# Editing an antibody Fv against Veg protein

The target is Veg protein from Bacillota. The site lies mostly on its strands, with a few loop residues, and mixes hydrophobic and charged side chains.

Target sequence: MGDNNILKQIKSDLDSFVGQEVKLKANQGRRKIIERQGVLESTYPKVFVVKVEGNQTPRRMSYSYADVLTETVEIEIKKNQMKIGCITV

Starting Fv: VH: QVQLVQSGAEVKKPGASVKVSCKGSGYTSTNPFMHWVRQAPGQRLEWIGEIILNVGAAKYNQKFKGRVTLTVDISASTAYMELSSLRSEDTAVYYCAREAILEKGEAIAIWGQGTLVTVSS VL: DVVMTQSPLSLPVTPGEPASISCRSSQSLDQGFFPSYLNWYLQKPGQSPQLLIYGASNRASGVPDRFSGSGSGTDFTLKISRVEAEDVGVYYCMQDRYFPYTFGQGTKVEIK

The two are predicted to dock like this:
């Protein structure tokens, strides 16, 4: 399958979990990995939005499905501990 | 202070299109969510859609059934709303409005001055 | 779409008296550990809306403390402890939990 099919699958998986609580690990550049929890708020054709609880105030953050594929961001559904975008080898 | 300045009033015939501009100072990456909202005379506010300014991704109120397109020109710090196949019931003041980072969260807080669009035969 | 219902729709008040506006949503606006997804706006005559309250109870910057918001779930209230002349206009509740975002009908506050 091509990369576009994998990205569509990531979107399709996330579509089914809109409204669910999630855990995020995001690489914010050089050695900065930030772990947050939040809610998968919405999906768009190429990006999704999570509302995250930071140390101080909630923030709406957007990520691309490619960010999930490349593991620049890791997203896990809290209810069932399912990691989205895990590629079976 | 961030300000949103909209293009001037427009008069259109049914079936035409209108493109309203919204120029901001300080289109930064801190909160890139911009919304469009309209208000027909004597009516409640109505949400049209949202655009994520740094990505160009948009989500729309299905009431408009693909008649609305939201775009952004980041280099010009200007967002646009285009509404096609205009009808008399589209007569309204159209607002752009931006989310702001607030002490305990985020909400739509920064509003343009509004653009009156009148659709008449 | 989430239906937002305000009561009353018209609210004549005497200056210095309290005012109370109710907002009810057709679905819960609570989600997890976040403040309720309910905001209040004031639209003064001839002006753009201005944010008064966000997250059901948090006053926006520069909003006087005579304004307070409360509620959760589907029932929300905006209170003005002592109405002043500059408080006239139309008050809207608005939900931002579900797309499309939706507003109440508005409550017109005016001095009698």
């Amino acid at each position: 399958m091509g990369d576009n099919n994998i990205l569509k699958q990531i979107k399709s998986d996330l579509d089914s979990f809109v409204g669910q609580e999630v855990k995020l690990k995001a690489n914010q550049g050089r050695r900065k990995i930030i772990e947050r929890q939040g809610v998968l708020e919405s999906t768009y054709p190429k990006v999704f939005v999570v509302k995250v609880e930071g140390n101080q105030t909630p923030r709406r953050m957007s990520y691309s499905y490619a960010d999930v594929l490349t593991e620049t961001v890791e997203i896990e559904i809290k209810k069932n501990q399912m990691k989205i975008g895990c590629i079976t080898v | 202070q961030v300000q949103l300045v909209q293009s001037g009033a427009e008069v259109k015939k049914p079936g035409a299109s209108v493109k309203v501009s919204c120029k901001g100072s300080g289109y930064t990456s801190t909160n890139p969510f911009m919304h469009w909202v309209r208000q027909a005379p004597g009516q409640r506010l109505e949400w049209i859609g949202e655009i994520i300014l740094n990505v160009g991704a948009a989500k729309y109120n299905q009431k408009f059934k693909g008649r609305v397109t939201l775009t952004v020109d980041i280099s010009a710090s200007t967002a646009y709303m285009e509404l096609s196949s205009l009808r008399s019931e589209d007569t309204a003041v159209y607002y752009c409005a931006r989310e702001a980072i607030l002490e305990k969260g985020e909400a739509i807080a920064i509003w343009g001055q509004g653009t009156l669009v009148t659709v008449s035969s | 779409d989430v239906v937002m219902t305000q009561s009353p729709l018209s609210l004549p008040v005497t200056p210095g008296e309290p005012a109370s506006i109710s907002c009810r949503s057709s679905q819960s606006l609570d989600q997890g550990f976040f403040p309720s997804y309910l905001n209040w706006y004031l639209q003064k005559p001839g002006q753009s809306p201005q944010l008064l309250i966000y997250g059901a109870s948090n006053r926006a910057s520069g909003v006087p403390d005579r304004f307070s918001g409360s509620g959760s779930g589907t029932d929300f209230t905006l209170k003005i402890s002592r109405v002043e002349a500059e408080d006239v206009g139309v008050y809207y509740c608005m939900q931002d939990r579900y797309f499309p975002y939706t507003f109440g009908q508005g409550t017109k506050v005016e001095i009698k």

All structures and binding effects here, however plausible, are computed rather than measured. Binder residues carry H: for the heavy chain or L: for the light chain, target residues have no prefix, and numbering is sequential along each chain. Each mutant is made from the baseline, the best design so far, and compared with it.

## 1. L:F99L

Q: Is L:F99L predicted to bind better or worse than the baseline?

A: Worse; predicted binding drops. In CDR-L3, L:F99 only grazes S42, Y44 and R60, and leucine holds no lasting contact. The ring may fill space that the smaller side chain leaves empty.

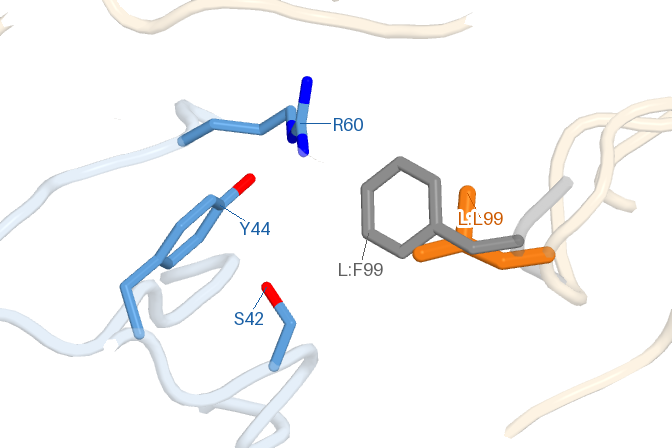
L:F99L beside S42, Y44 and R60, with the old side chain gray, the new one orange and target residues blue. These views use one predicted model apiece and draw its polar contacts as dashes; the text counts only contacts that most of the models share.

## 2. H:K59L

Q: Does H:K59L improve predicted affinity?

A: No, it is about equal, and the baseline stands. This CDR-H2 edit loses a hydrogen bond to the T43 backbone but still rests against Y44. New contacts may compensate: H:E50 packs against Y44, L:F34 meets G38, and the H:G105 backbone bonds to T57.

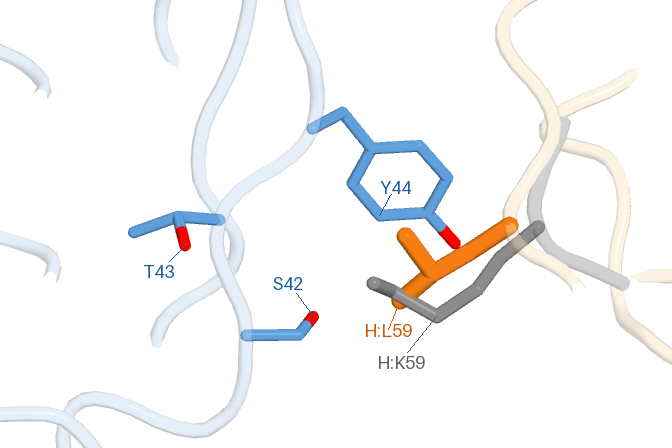
H:K59L with target S42, T43 and Y44.

## 3. H:F33I

Q: How does H:F33I fare against the baseline?

A: It fares far worse in the model. In CDR-H1, H:F33 lies against V49 and R60, whereas the isoleucine mutant cannot be placed reliably on the target. A flat ring plausibly suits valine and arginine better than a branched chain does.

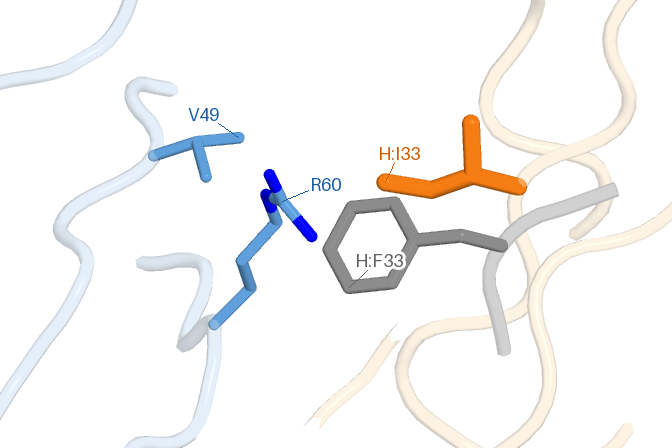
H:F33I with target V49 and R60.

## 4. H:E106A

Q: Is binding expected to rise or fall with H:E106A?

A: Neither; it is about the same, and the edit is not kept. In CDR-H3, H:E106 packs and forms a salt bridge with R59, and hydrogen-bonds to the R60 backbone. Alanine trades these for a backbone-to-backbone bond with P58, suggesting that the charge is dispensable.

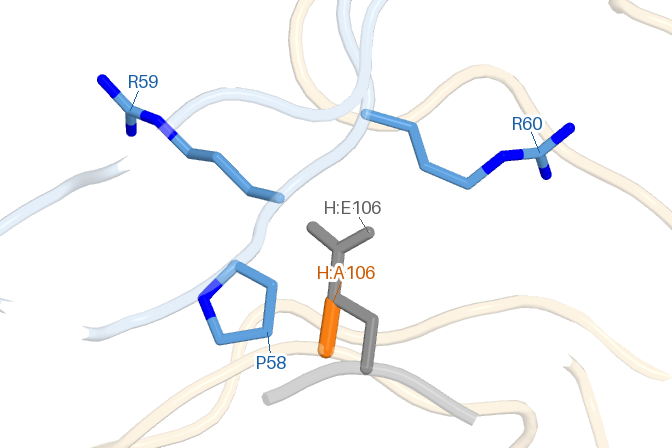
H:E106A with target P58, R59 and R60.

## 5. H:F33Y

Q: Does H:F33Y give better modelled affinity?

A: No, far poorer. The packing against V49 and R60 gives way to an uncertain binding arrangement. Tyrosine adds only a hydroxyl, so a ring alone seems insufficient; there may be no room or polar partner for that group.

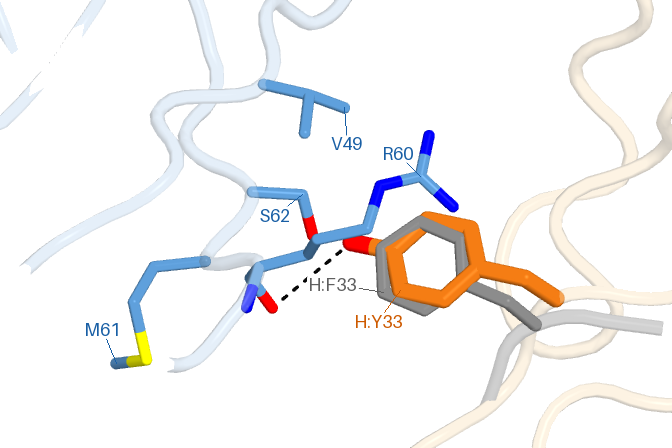
H:F33Y with target V49, R60, M61 and S62.

## 6. L:F34G

Q: How does L:F34G compare with the baseline?

A: It is predicted to fare worse. In CDR-L1, L:F34 covers V39, K51, V52, E53 and P58, while glycine merely skims G54, N55 and R59. The binder shifts, giving H:E106 new contacts with P58 and the R59 backbone but bringing H:E50 near the like-charged E41. Lost packing and repulsion may both contribute.

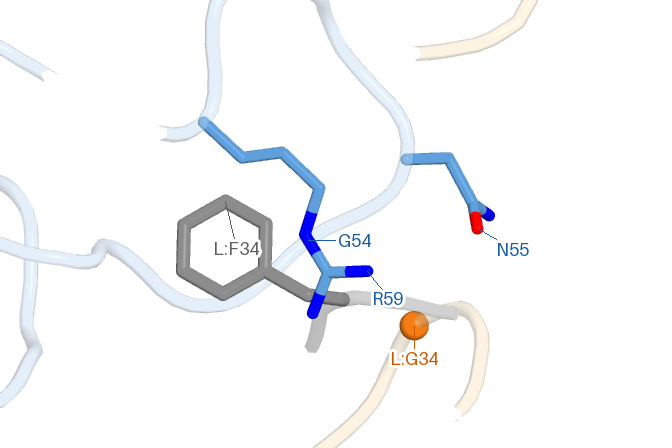
L:F34G with target G54, N55 and R59, the old binder overlaid on the new pose.

## 7. H:A58L

Q: Is H:A58L predicted to bind better or worse?

A: Better; predicted binding improves, and this mutant becomes the baseline. Alanine and leucine alike only brush Y44 from CDR-H2, so the contacts do not explain the gain.

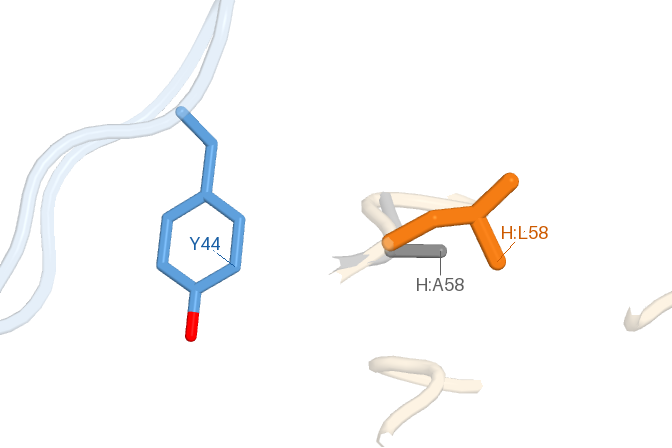
H:A58L with target Y44.

## 8. L:Q31L

Q: Does L:Q31L raise computed affinity?

A: Yes, and the edit joins H:A58L in the baseline. In CDR-L1, glutamine hydrogen-bonds to the G19 backbone and leans on V39; leucine packs against both, so this patch appears to suit a nonpolar side chain. Gains elsewhere include H:I101 against R59 and L:Y37 against E41.

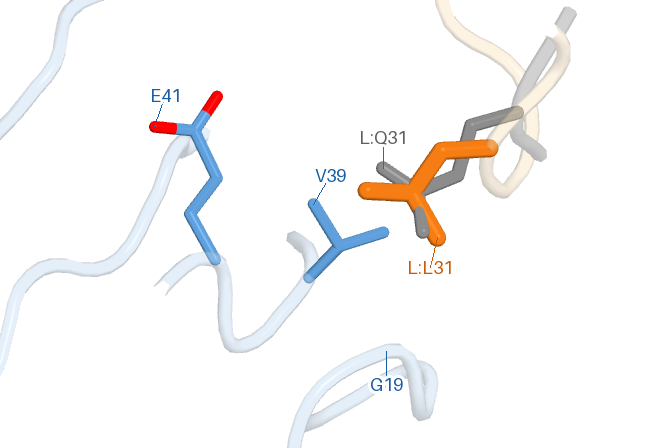
L:Q31L with target G19, V39 and E41.

## 9. H:I52V

Q: How does H:I52V fare?

A: Far worse, by prediction. In CDR-H2, H:I52 presses against Y44, and with valine no dependable pose emerges. Valine is just one carbon smaller, which suggests that the fit against Y44 needs isoleucine's reach.

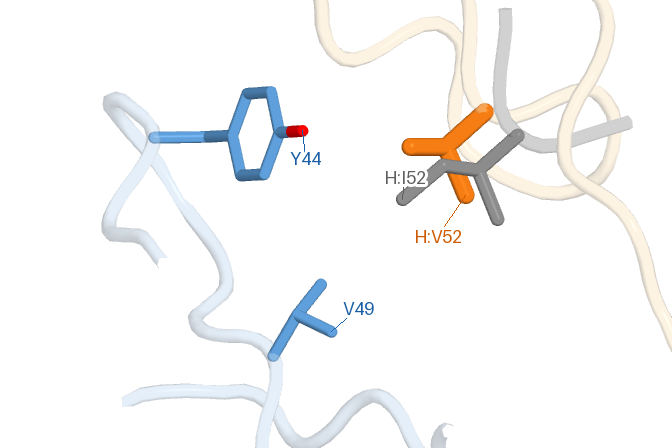
H:I52V with target Y44 and V49.

## 10. H:E106I/L:Y37H

Q: Does modelled binding strengthen or weaken with H:E106I/L:Y37H?

A: Neither; it is about the same, and the baseline stays. Isoleucine gives up the R59 salt bridge and R60 backbone bond but packs along P58, R59 and R60. In CDR-L1, histidine bonds and packs with K51, as tyrosine does with E41. Elsewhere, H:E99 gains packing with R60 and H:L102 a backbone bond to T57, while H:T30 loses R59 and L:L31 loses G19. These exchanges may cancel out.

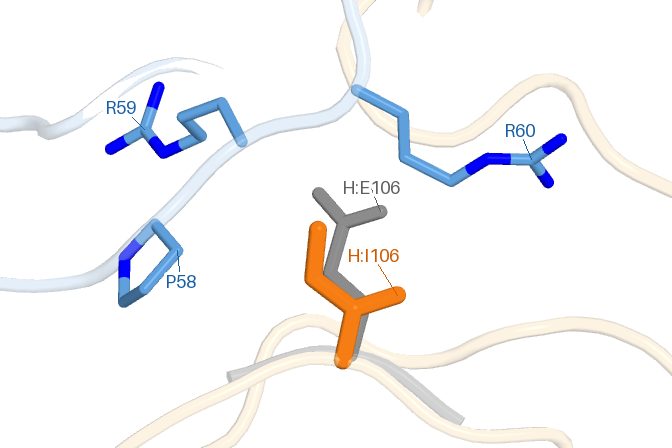
H:E106I with target P58, R59 and R60.

## 11. L:Y101E

Q: Does L:Y101E give better predicted affinity?

A: No, poorer. The CDR-L3 tyrosine lightly touches R60, and glutamate finds no stable partner despite its complementary charge. The H:E50 salt bridge to R60 disappears, as do the H:T30 and H:I101 contacts with R59. Another acid may upset an arginine already paired with H:E50 and H:E99.

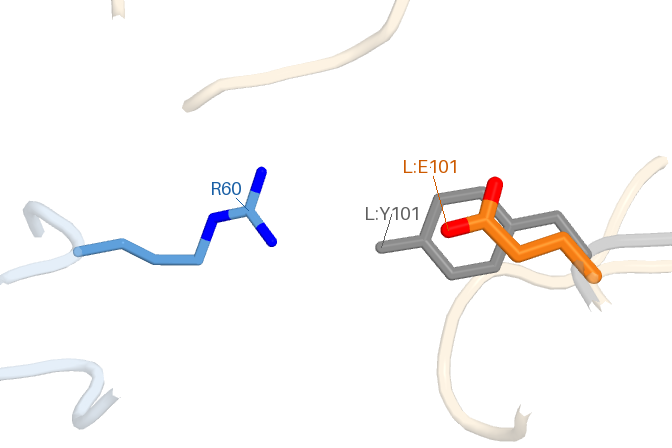
L:Y101E with target R60.

## 12. H:G105E

Q: How does H:G105E do against the baseline?

A: It does worse in the model. The glycine backbone in CDR-H3 hydrogen-bonds to T57, while glutamate makes no persistent contact. H:I101 also stops packing against R59, and H:E106 against R60. Glycine may permit a loop shape that glutamate disfavors.

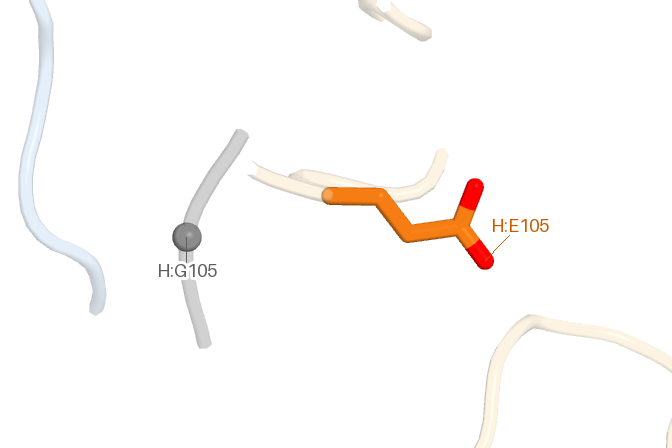
H:G105E, with the old binder overlaid on the new pose and no target residue near enough to draw.

## 13. H:T30D/H:E106P

Q: Is H:T30D/H:E106P expected to bind better or worse?

A: Better; predicted binding improves, and both edits enter the baseline. In CDR-H1, aspartate loses threonine's backbone bond to R59 and only grazes that residue. Proline gives up glutamate's polar contacts and nestles against K51 and R60, while H:E99 gains packing with R60. Proline may steady CDR-H3, but neither edit is tested alone, so the credit belongs to the pair.

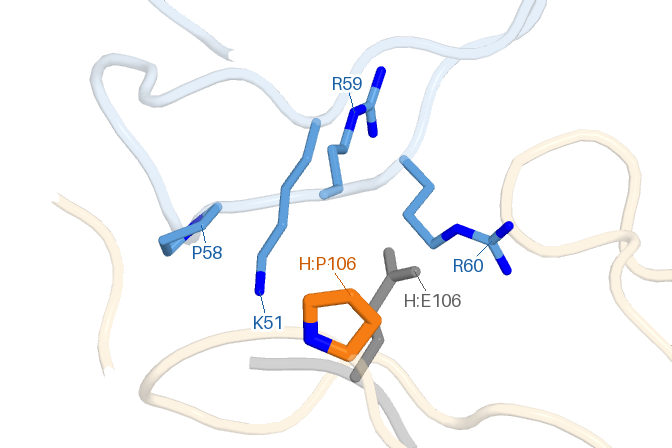
H:E106P with target K51, P58, R59 and R60.

## 14. H:F33S/H:L102F

Q: Does H:F33S/H:L102F improve computed affinity?

A: No, it is far poorer. Serine loses the hold on V49 and R60, while either residue at H:102 in CDR-H3 just brushes T57. Also lost are the H:E50 salt bridge and H:E99 packing with R60, and the H:P106 contact with K51. The earlier H:F33 mutants make serine the likelier cause, though this pair cannot establish that.

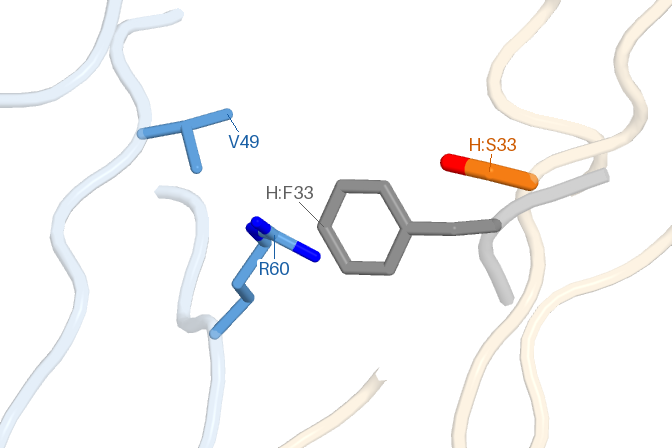
H:F33S with target V49 and R60.

## 15. H:K104G/H:A107S

Q: How does H:K104G/H:A107S fare?

A: About equally in the prediction, so neither CDR-H3 edit is kept. Before and after, H:104 only skims P58 and H:107 has no firm contact. H:P106 loses its packing against K51, with little apparent net cost.

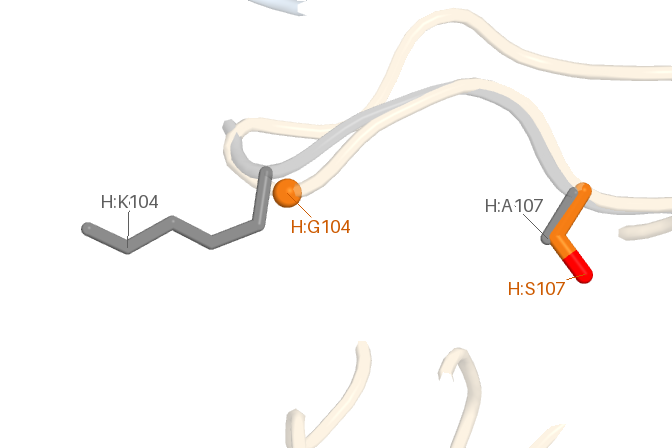
H:K104G/H:A107S, with no target residue near enough to draw.

## 16. L:G32L

Q: Is L:G32L predicted to bind better or worse?

A: Worse; predicted binding drops. Leucine turns glycine's faint contact with E21 and V39 into packing, but its CDR-L1 neighbors lose theirs: L:F33 with Q37 and G38, and L:F34 with P58. The added bulk probably displaces these rings.

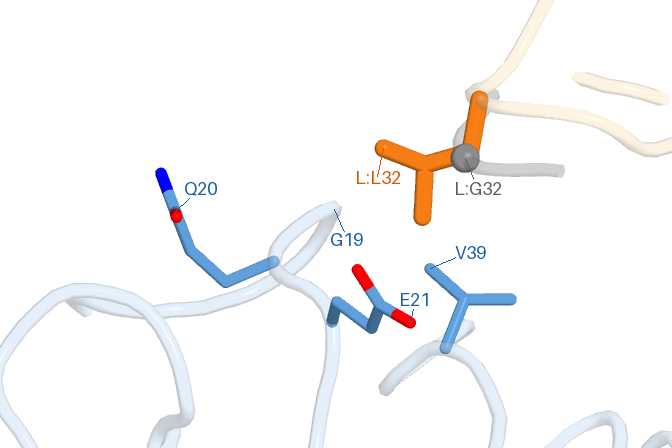
L:G32L with target G19, Q20, E21 and V39.

## The final design

The best design carries H:T30D/H:A58L/H:E106P/L:Q31L. It is predicted to bind far better than the start, with a confidently modelled interface.

Final Fv: VH: QVQLVQSGAEVKKPGASVKVSCKGSGYTSDNPFMHWVRQAPGQRLEWIGEIILNVGALKYNQKFKGRVTLTVDISASTAYMELSSLRSEDTAVYYCAREAILEKGPAIAIWGQGTLVTVSS VL: DVVMTQSPLSLPVTPGEPASISCRSSQSLDLGFFPSYLNWYLQKPGQSPQLLIYGASNRASGVPDRFSGSGSGTDFTLKISRVEAEDVGVYYCMQDRYFPYTFGQGTKVEIK

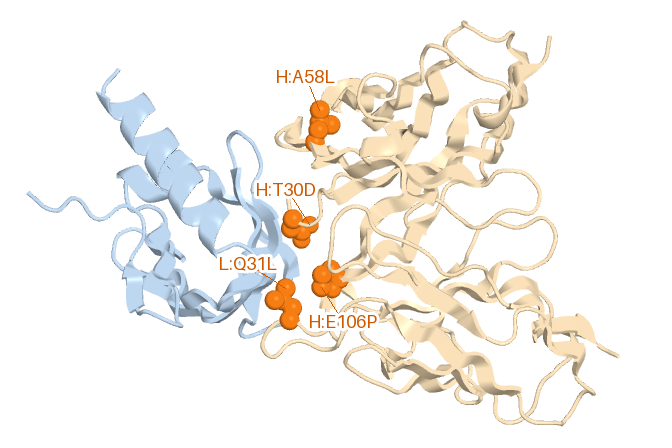
The final complex, with the target pale blue, the binder pale orange and side chains that differ from the start as orange spheres.

## What this target wants

The predictions favor closely fitted hydrophobic side chains: phenylalanine at H:33 against V49 and R60, isoleucine at H:52 against Y44, and phenylalanine at L:34 across the patch around V39 and K51. Around them, the final model pairs H:E50 and H:E99 with R60 and hydrogen-bonds L:Y37 to E41.

They also favor leucine at L:31 over G19 and V39, leucine at H:58 for unclear reasons, and H:D30 together with H:P106. Neither H:59 nor H:106 appears to need a charge.

They argue against replacing H:F33, even with tyrosine; shrinking H:I52, L:F34 or L:F99; placing an acid at L:101; and putting large side chains on the loop glycines H:G105 and L:G32.